# Shaping a minibinder against a folate pathway kinase

The target is 2-amino-4-hydroxy-6-hydroxymethyldihydropteridine diphosphokinase from Pseudoxanthomonas, an enzyme of folate synthesis.

Target sequence, possibly a single domain: MTTRRYVLLLGSSLESPQVLRLAAELLSAQGLVEATSRCVQGPSVSAGDARHFHNQALVLACGLSPDALVPWLKATEAELGRVPGQAQCVIDIDLACECDAHGIVLWRDDAKLRHPLFVSLMQEVLDQLRGQPGS

Starting minibinder, 85 residues: DRERTRFFYELLRRQLRVAKRLILRRFRRGIYSEEEFREFRRFADDIMREADRLYYDGDSFTDSDMEYLGDRFDEFIEKLRRAAQ

A model of the two together, with the target as the first chain:
């Protein structure tokens, strides 16, 4: 089985980040969470959005291709309580890039990485992979 | 307000149900012992029982009640994580 590594961006506009912790546990059932960024609380990165968000990145090592992973992430969001059109964003789980075991980016989704916050969270988890002993 | 508190309560119920399915899956895969499975299922049921009491039987469902339940849920998820490592 070929192990692939993905940087996922998690977000929630709920007042506290418990849903992000539960999401990480569900994701670890599909594979191994190899790195996790700090959780950043702040205003939405989107202009005109008055909500505040908790944002976090993690690296998931698993055997799914992107074509299988993305629908599974959407199903996971729905399971956790995401409803389209809701005033609060219960959970977003976005696929930002794929990398190798050393944190080298193989491809990235530029639309998910336009804001510097998301780039910095992604870089934080990539750096954790690069800094592991035996690299 | 009443819509915000109902949203919190219903979301907590859903997320506890999700966590219970995760607990069962980890038990079936041998990640959790039988003792851990029973402990974590009981923990989830206790949180839900407290939430039901505060939501239905109390004077009102306050911000302090929601903070307390959120802290309990956070403690629960951390226990699930640690036992799976």
């Amino acid at each position: 089985m070929t192990t692939r590594r993905y940087v996922l961006l998690l977000g929630s506009s709920l007042e506290s980040p418990q849903v992000l912790r539960l999401a990480a546990e569900l994701l670890s059932a599909q594979g191994l969470v190899e790195a996790t960024s700090r959780c950043v609380q702040g205003p939405s990165v989107s202009a005109g959005d008055a909500r505040h968000f908790h944002n976090q990145a993690l690296v998931l090592a698993c055997g799914l291709s992107p074509d299988a992973l993305v629908p599974w992430l959407k199903a996971t969001e729905a399971e956790l309580g995401r409803v389209p059109g809701q005033a609060q964003c219960v959970i977003d789980i976005d696929l930002a890039c794929e990398c190798d075991a050393h944190g080298i980016v193989l491809w990235r989704d530029d639309a998910k990485l336009r804001h510097p916050l998301f780039v910095s969270l992604m870089q934080e988890v990539l750096d954790q992979l690069r800094g592991q002993p035996g690299s | 307000d009443r819509e915000r508190t109902r949203f919190f309560y219903e979301l907590l119920r859903r997320q506890l149900r999700v966590a219970k399915r995760l607990i069962l899956r980890r038990f079936r895969r041998g990640i959790y012992s039988e003792e851990e499975f029973r402990e974590f299922r009981r923990f989830a049921d206790d949180i839900m029982r407290e939430a039901d009491r505060l939501y239905y039987d109390g004077d009102s469902f306050t911000d302090s009640d929601m903070e307390y339940l959120g802290d309990r849920f956070d403690e629960f998820i951390e226990k699930l994580r640690r036992a799976a490592q």

The site combines a helical stretch of the target from Q18 to A29, another around E79 and L80, and loops carrying L14, S16 and V90. The binder meets it with helices 1 and 3.

All structures and binding changes here come from a computational model, with nothing measured. Each mutant is compared with the parent sequence, meaning the best design so far, and an edit is kept only where stated.

## Polar contacts on helices 1 and 3

Binder R81, on helix 3, rests against target E25. What does R81N do?

Prediction: The modelled interface deteriorates. N81 touches target R21 instead, and losses elsewhere include the salt bridge from binder R4 to target E15. Asparagine may be too short to reach the original partner.

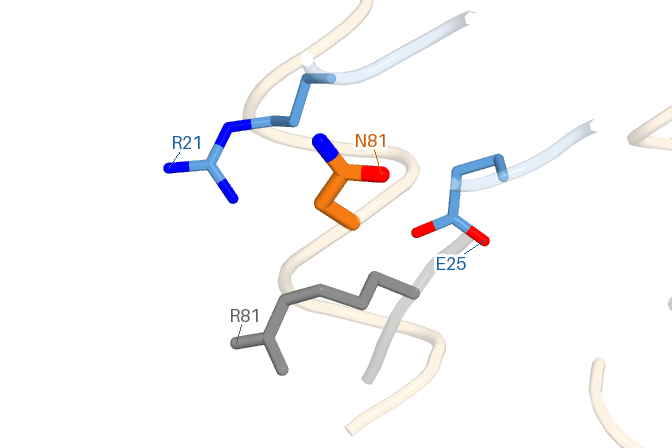
R81N near target R21 and E25, with the old side chain gray, the new one orange and target residues blue. These views use one predicted model apiece and draw its polar contacts as dashes; the text follows the consensus of the predictions, so the two can differ.

On helix 1, binder Q15 touches target V19 and L22 and hydrogen-bonds to the backbone of target L80. How does Q15D fare?

Prediction: Predicted affinity falls. D15 retains only target L22. Aspartate cannot donate that hydrogen bond, and its charge probably suits these nonpolar neighbours poorly.

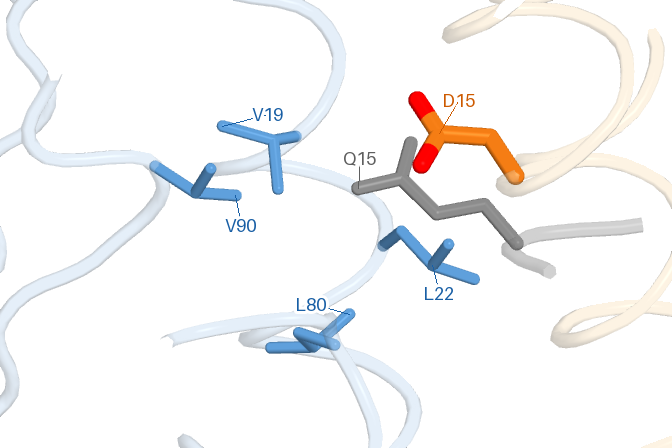
Q15D among target V19, L22, L80 and V90.

What about R81K, where the binder's arginine meets target E25?

Prediction: This edit is predicted to be harmless. Lysine keeps the contact, consistent with a need for reach.

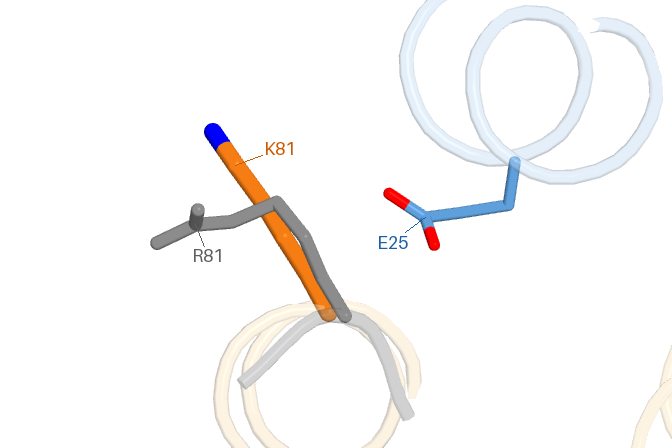
R81K beside target E25.

Binder D74 touches target Q18 and forms a salt bridge with target R21. Does D74E change anything?

Prediction: Predicted affinity holds steady. Glutamate preserves both interactions, so its extra length appears easy to accommodate.

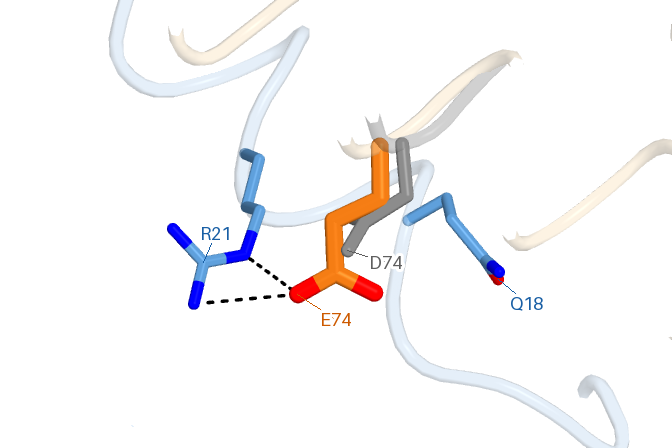
D74E with target Q18 and R21.

## Along the helical faces

Binder L11 nestles against target L14 and V90. What follows from L11K?

Prediction: Predicted affinity is far lower. The model cannot place this mutant reliably, so its contacts are unknown. A likely cause is the cost of putting a charge into a hydrophobic patch.

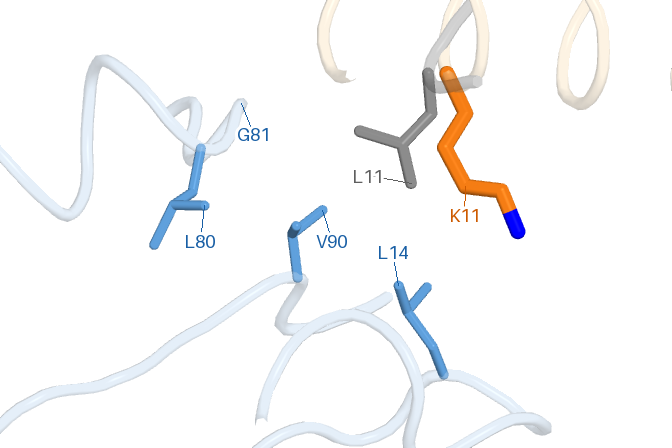
L11K with target L14, L80, G81 and V90.

Binder D71 only grazes target Q18. Does D71L matter?

Prediction: The modelled interface is essentially unchanged. Leucine stays just as peripheral, which probably explains the indifference.

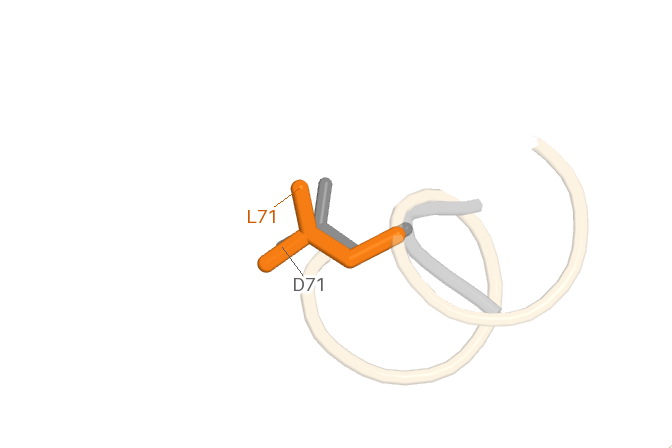
D71L, with no target residue close enough to draw.

The binder's own R21 lies against target E79 in a salt bridge. What happens with R21Y?

Prediction: Predicted affinity falls sharply. Tyrosine finds no lasting partner on the target, suggesting that the charge pair is an important anchor.

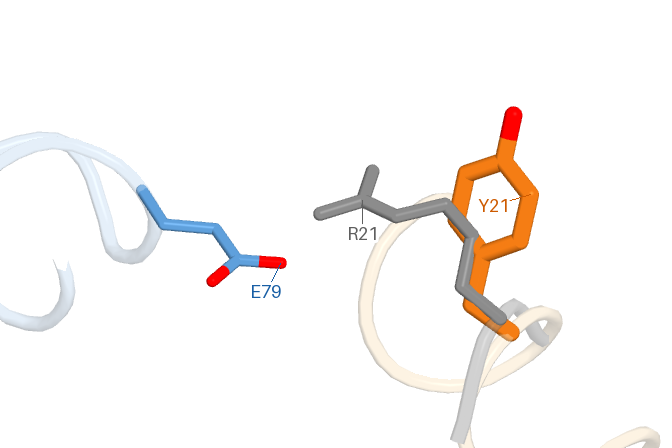
Binder R21Y near target E79.

Binder E78 has no stable contact with the target. What does E78L bring?

Prediction: The swap is predicted to be harmless. Leucine also stays unengaged, apparently offering little, and binder F7 loses touch with target V90.

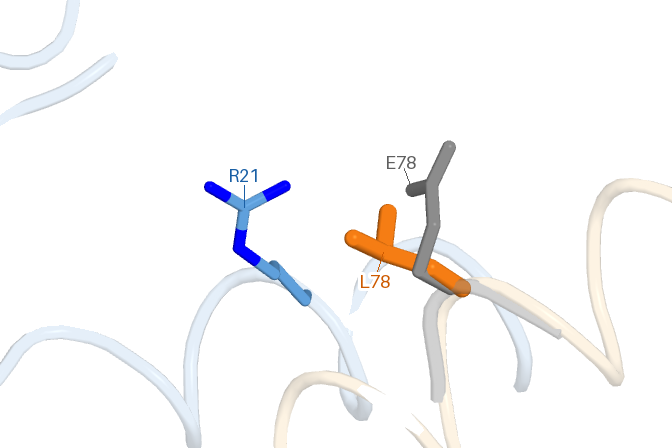
E78L near target R21.

## Around the target helix from Q18 to A29

Binder G70 hydrogen-bonds through its backbone to target Q18. How does G70D compare?

Prediction: The modelled interface improves, and G70D joins the parent sequence. D70 hydrogen-bonds to target S16 instead. That bond may account for the gain, though replacing a flexible glycine could also steady helix 3.

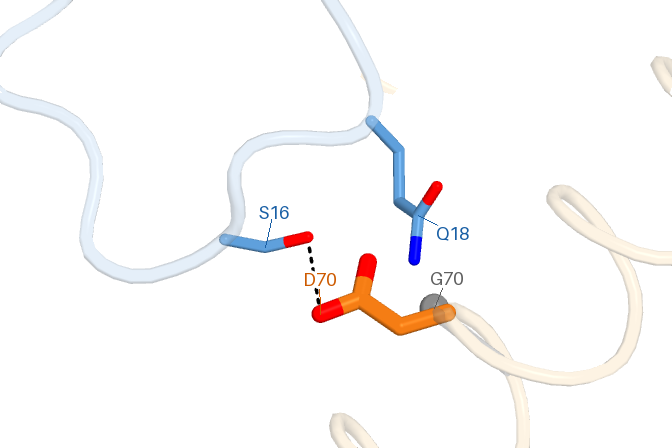
G70D with target S16 and Q18.

Binder R26 makes a salt bridge to target E25 and a hydrogen bond to target S28. What is the effect of R26Y?

Prediction: It is predicted to be very harmful. Tyrosine trades both interactions for contact with target A29. The links from binder R4 to target E15 and binder D70 to target S16 also vanish, hinting that the ring shifts the binder.

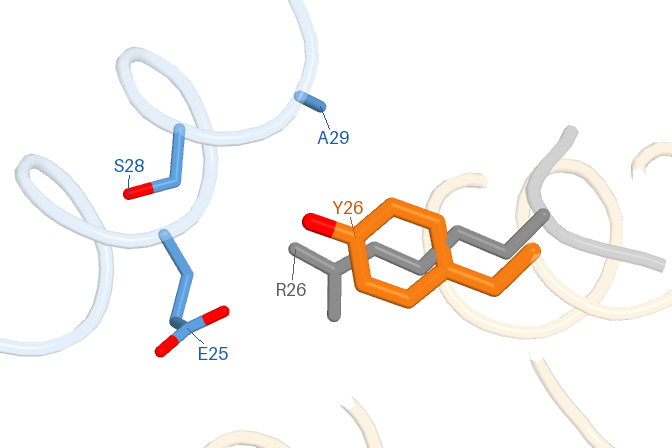
R26Y beside target E25, S28 and A29.

And R26Q, replacing the same partner of target E25 and S28?

Prediction: Predicted affinity stays about level. Glutamine also gives up both interactions for target A29, but without the distant losses. Tyrosine's penalty therefore seems to come from its bulk or shape more than from the missing charge.

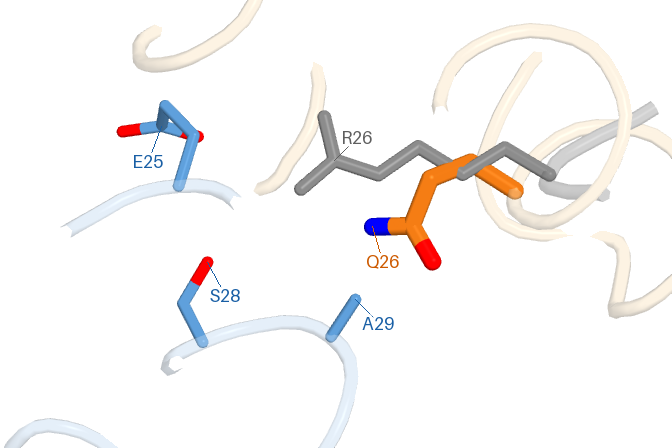
R26Q beside target E25, S28 and A29.

## The aromatic contacts

Binder F7 lies across target loop residues L14, Q88 and V90. What comes of F7T?

Prediction: The modelled interface fares about the same. Threonine makes no persistent contact, while binder R25 gains a salt bridge to target E79. Either the ring contributes little or the new bridge compensates.

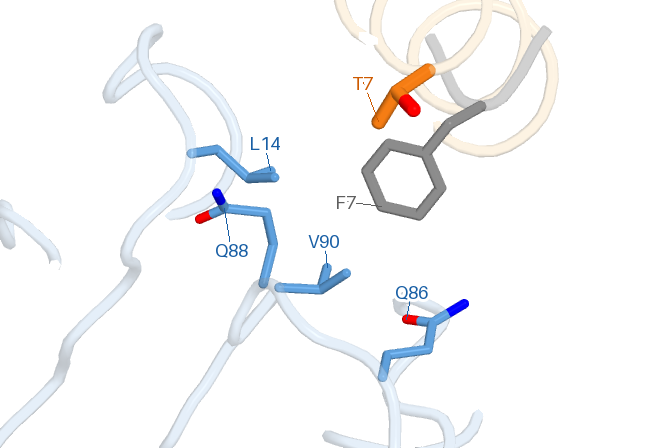
F7T with target L14, Q86, Q88 and V90.

Binder F73 leans on target Q18. Does F73M make a difference?

Prediction: Predicted affinity hardly moves. Methionine keeps the contact, so a ring seems unnecessary. Nearby, binder D70 exchanges its bond to target S16 for a backbone bond to target Q18.

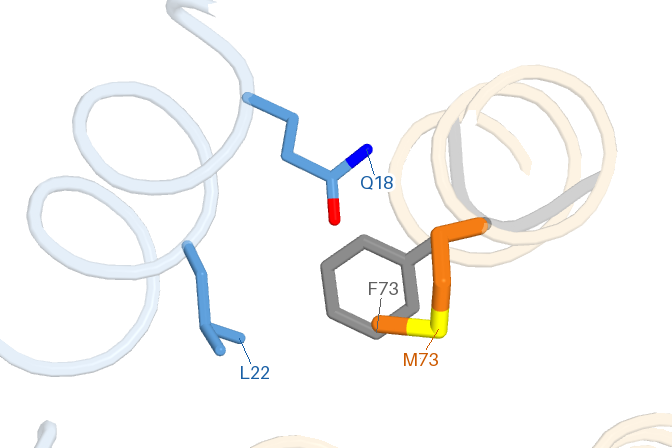
F73M near target Q18 and L22.

## Across from target Q18 to E25

Binder D74 now touches target Q18 and holds target R21 by a salt bridge and a backbone hydrogen bond. What does the charge reversal D74K do?

Prediction: Predicted affinity rises, and D74K is carried forward. Lysine lies against target Q18 and R21, and binder D70 gains contact with target Q18. The contacts do not readily explain this result, since a salt bridge gives way to neighbouring positive charges.

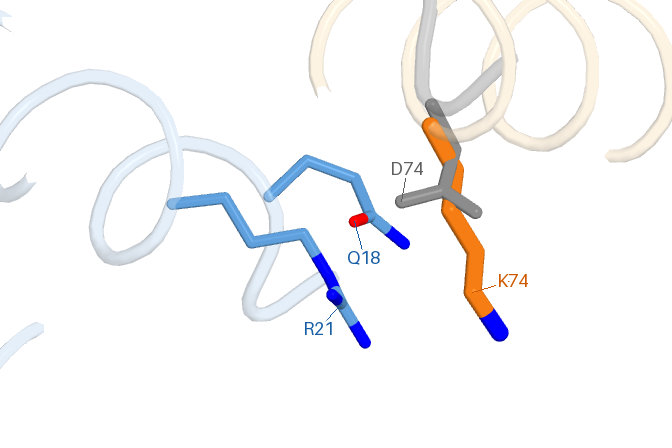
D74K with target Q18 and R21.

Binder Q15 still meets target V19 and L22 and bonds to the backbone of target L80. What about Q15F?

Prediction: The edit is predicted to be helpful and enters the parent sequence. The ring contacts target L14, V19, L22, L80 and V90. Filling this hydrophobic pocket probably outweighs the lost hydrogen bond, which also fits aspartate's poor showing here.

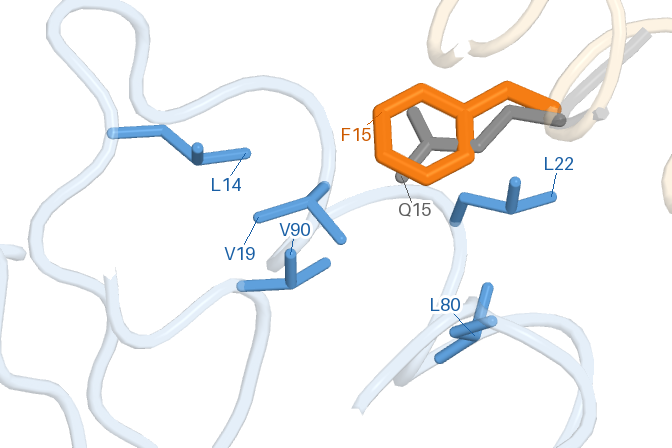
Q15F among target L14, V19, L22, L80 and V90.

Binder R81 continues to rest against target E25. How does R81E turn out?

Prediction: Predicted affinity is about the same. Glutamate still touches target E25 despite their like charges and forms a salt bridge with target R21, while binder D70 loses its hold on target Q18. Across the edits at position 81, reach seems to matter more than charge.

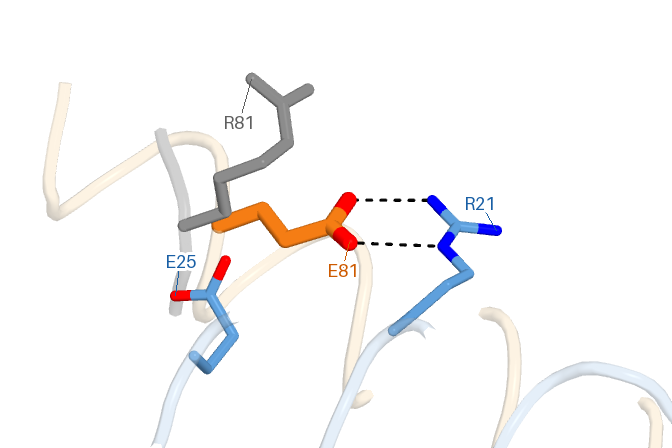
R81E with target R21 and E25.

## What this target wants from a binder

The best design carries Q15F, G70D and D74K, and its predicted affinity is far higher than that of the starting design.

Final sequence: DRERTRFFYELLRRFLRVAKRLILRRFRRGIYSEEEFREFRRFADDIMREADRLYYDGDSFTDSDMEYLDDRFKEFIEKLRRAAQ

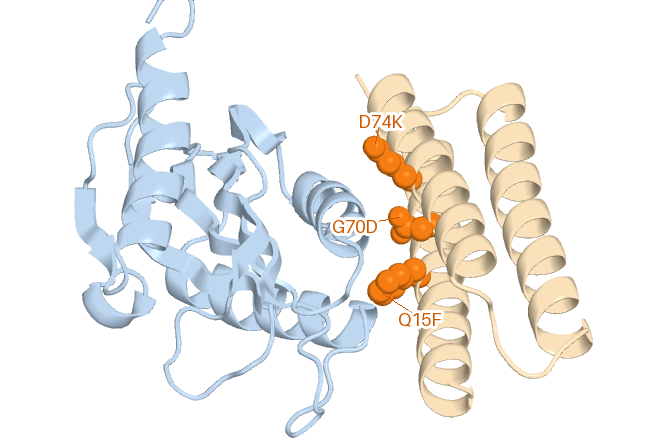
The final complex, with the target pale blue, the binder pale orange and the side chains changed by Q15F, G70D and D74K as orange spheres.

On binder helix 1, the predictions favor hydrophobic side chains at positions 11 and 15: leucine against target L14 and V90, and phenylalanine in the pocket those residues share with target V19, L22 and L80. They also favor arginine at binder position 21, paired with target E79.

On helix 3, they favor aspartate at 70, within hydrogen-bonding range of target S16 and Q18, lysine at 74 despite nearby target R21, and a side chain at 81 long enough to reach target E25. Binder positions 7, 71, 73 and 78 each tolerate the one replacement tried.

The predictions argue against putting charge into the hydrophobic patch, as in L11K and Q15D, against tyrosine at binder position 21 or 26, and against shortening binder R81 to asparagine.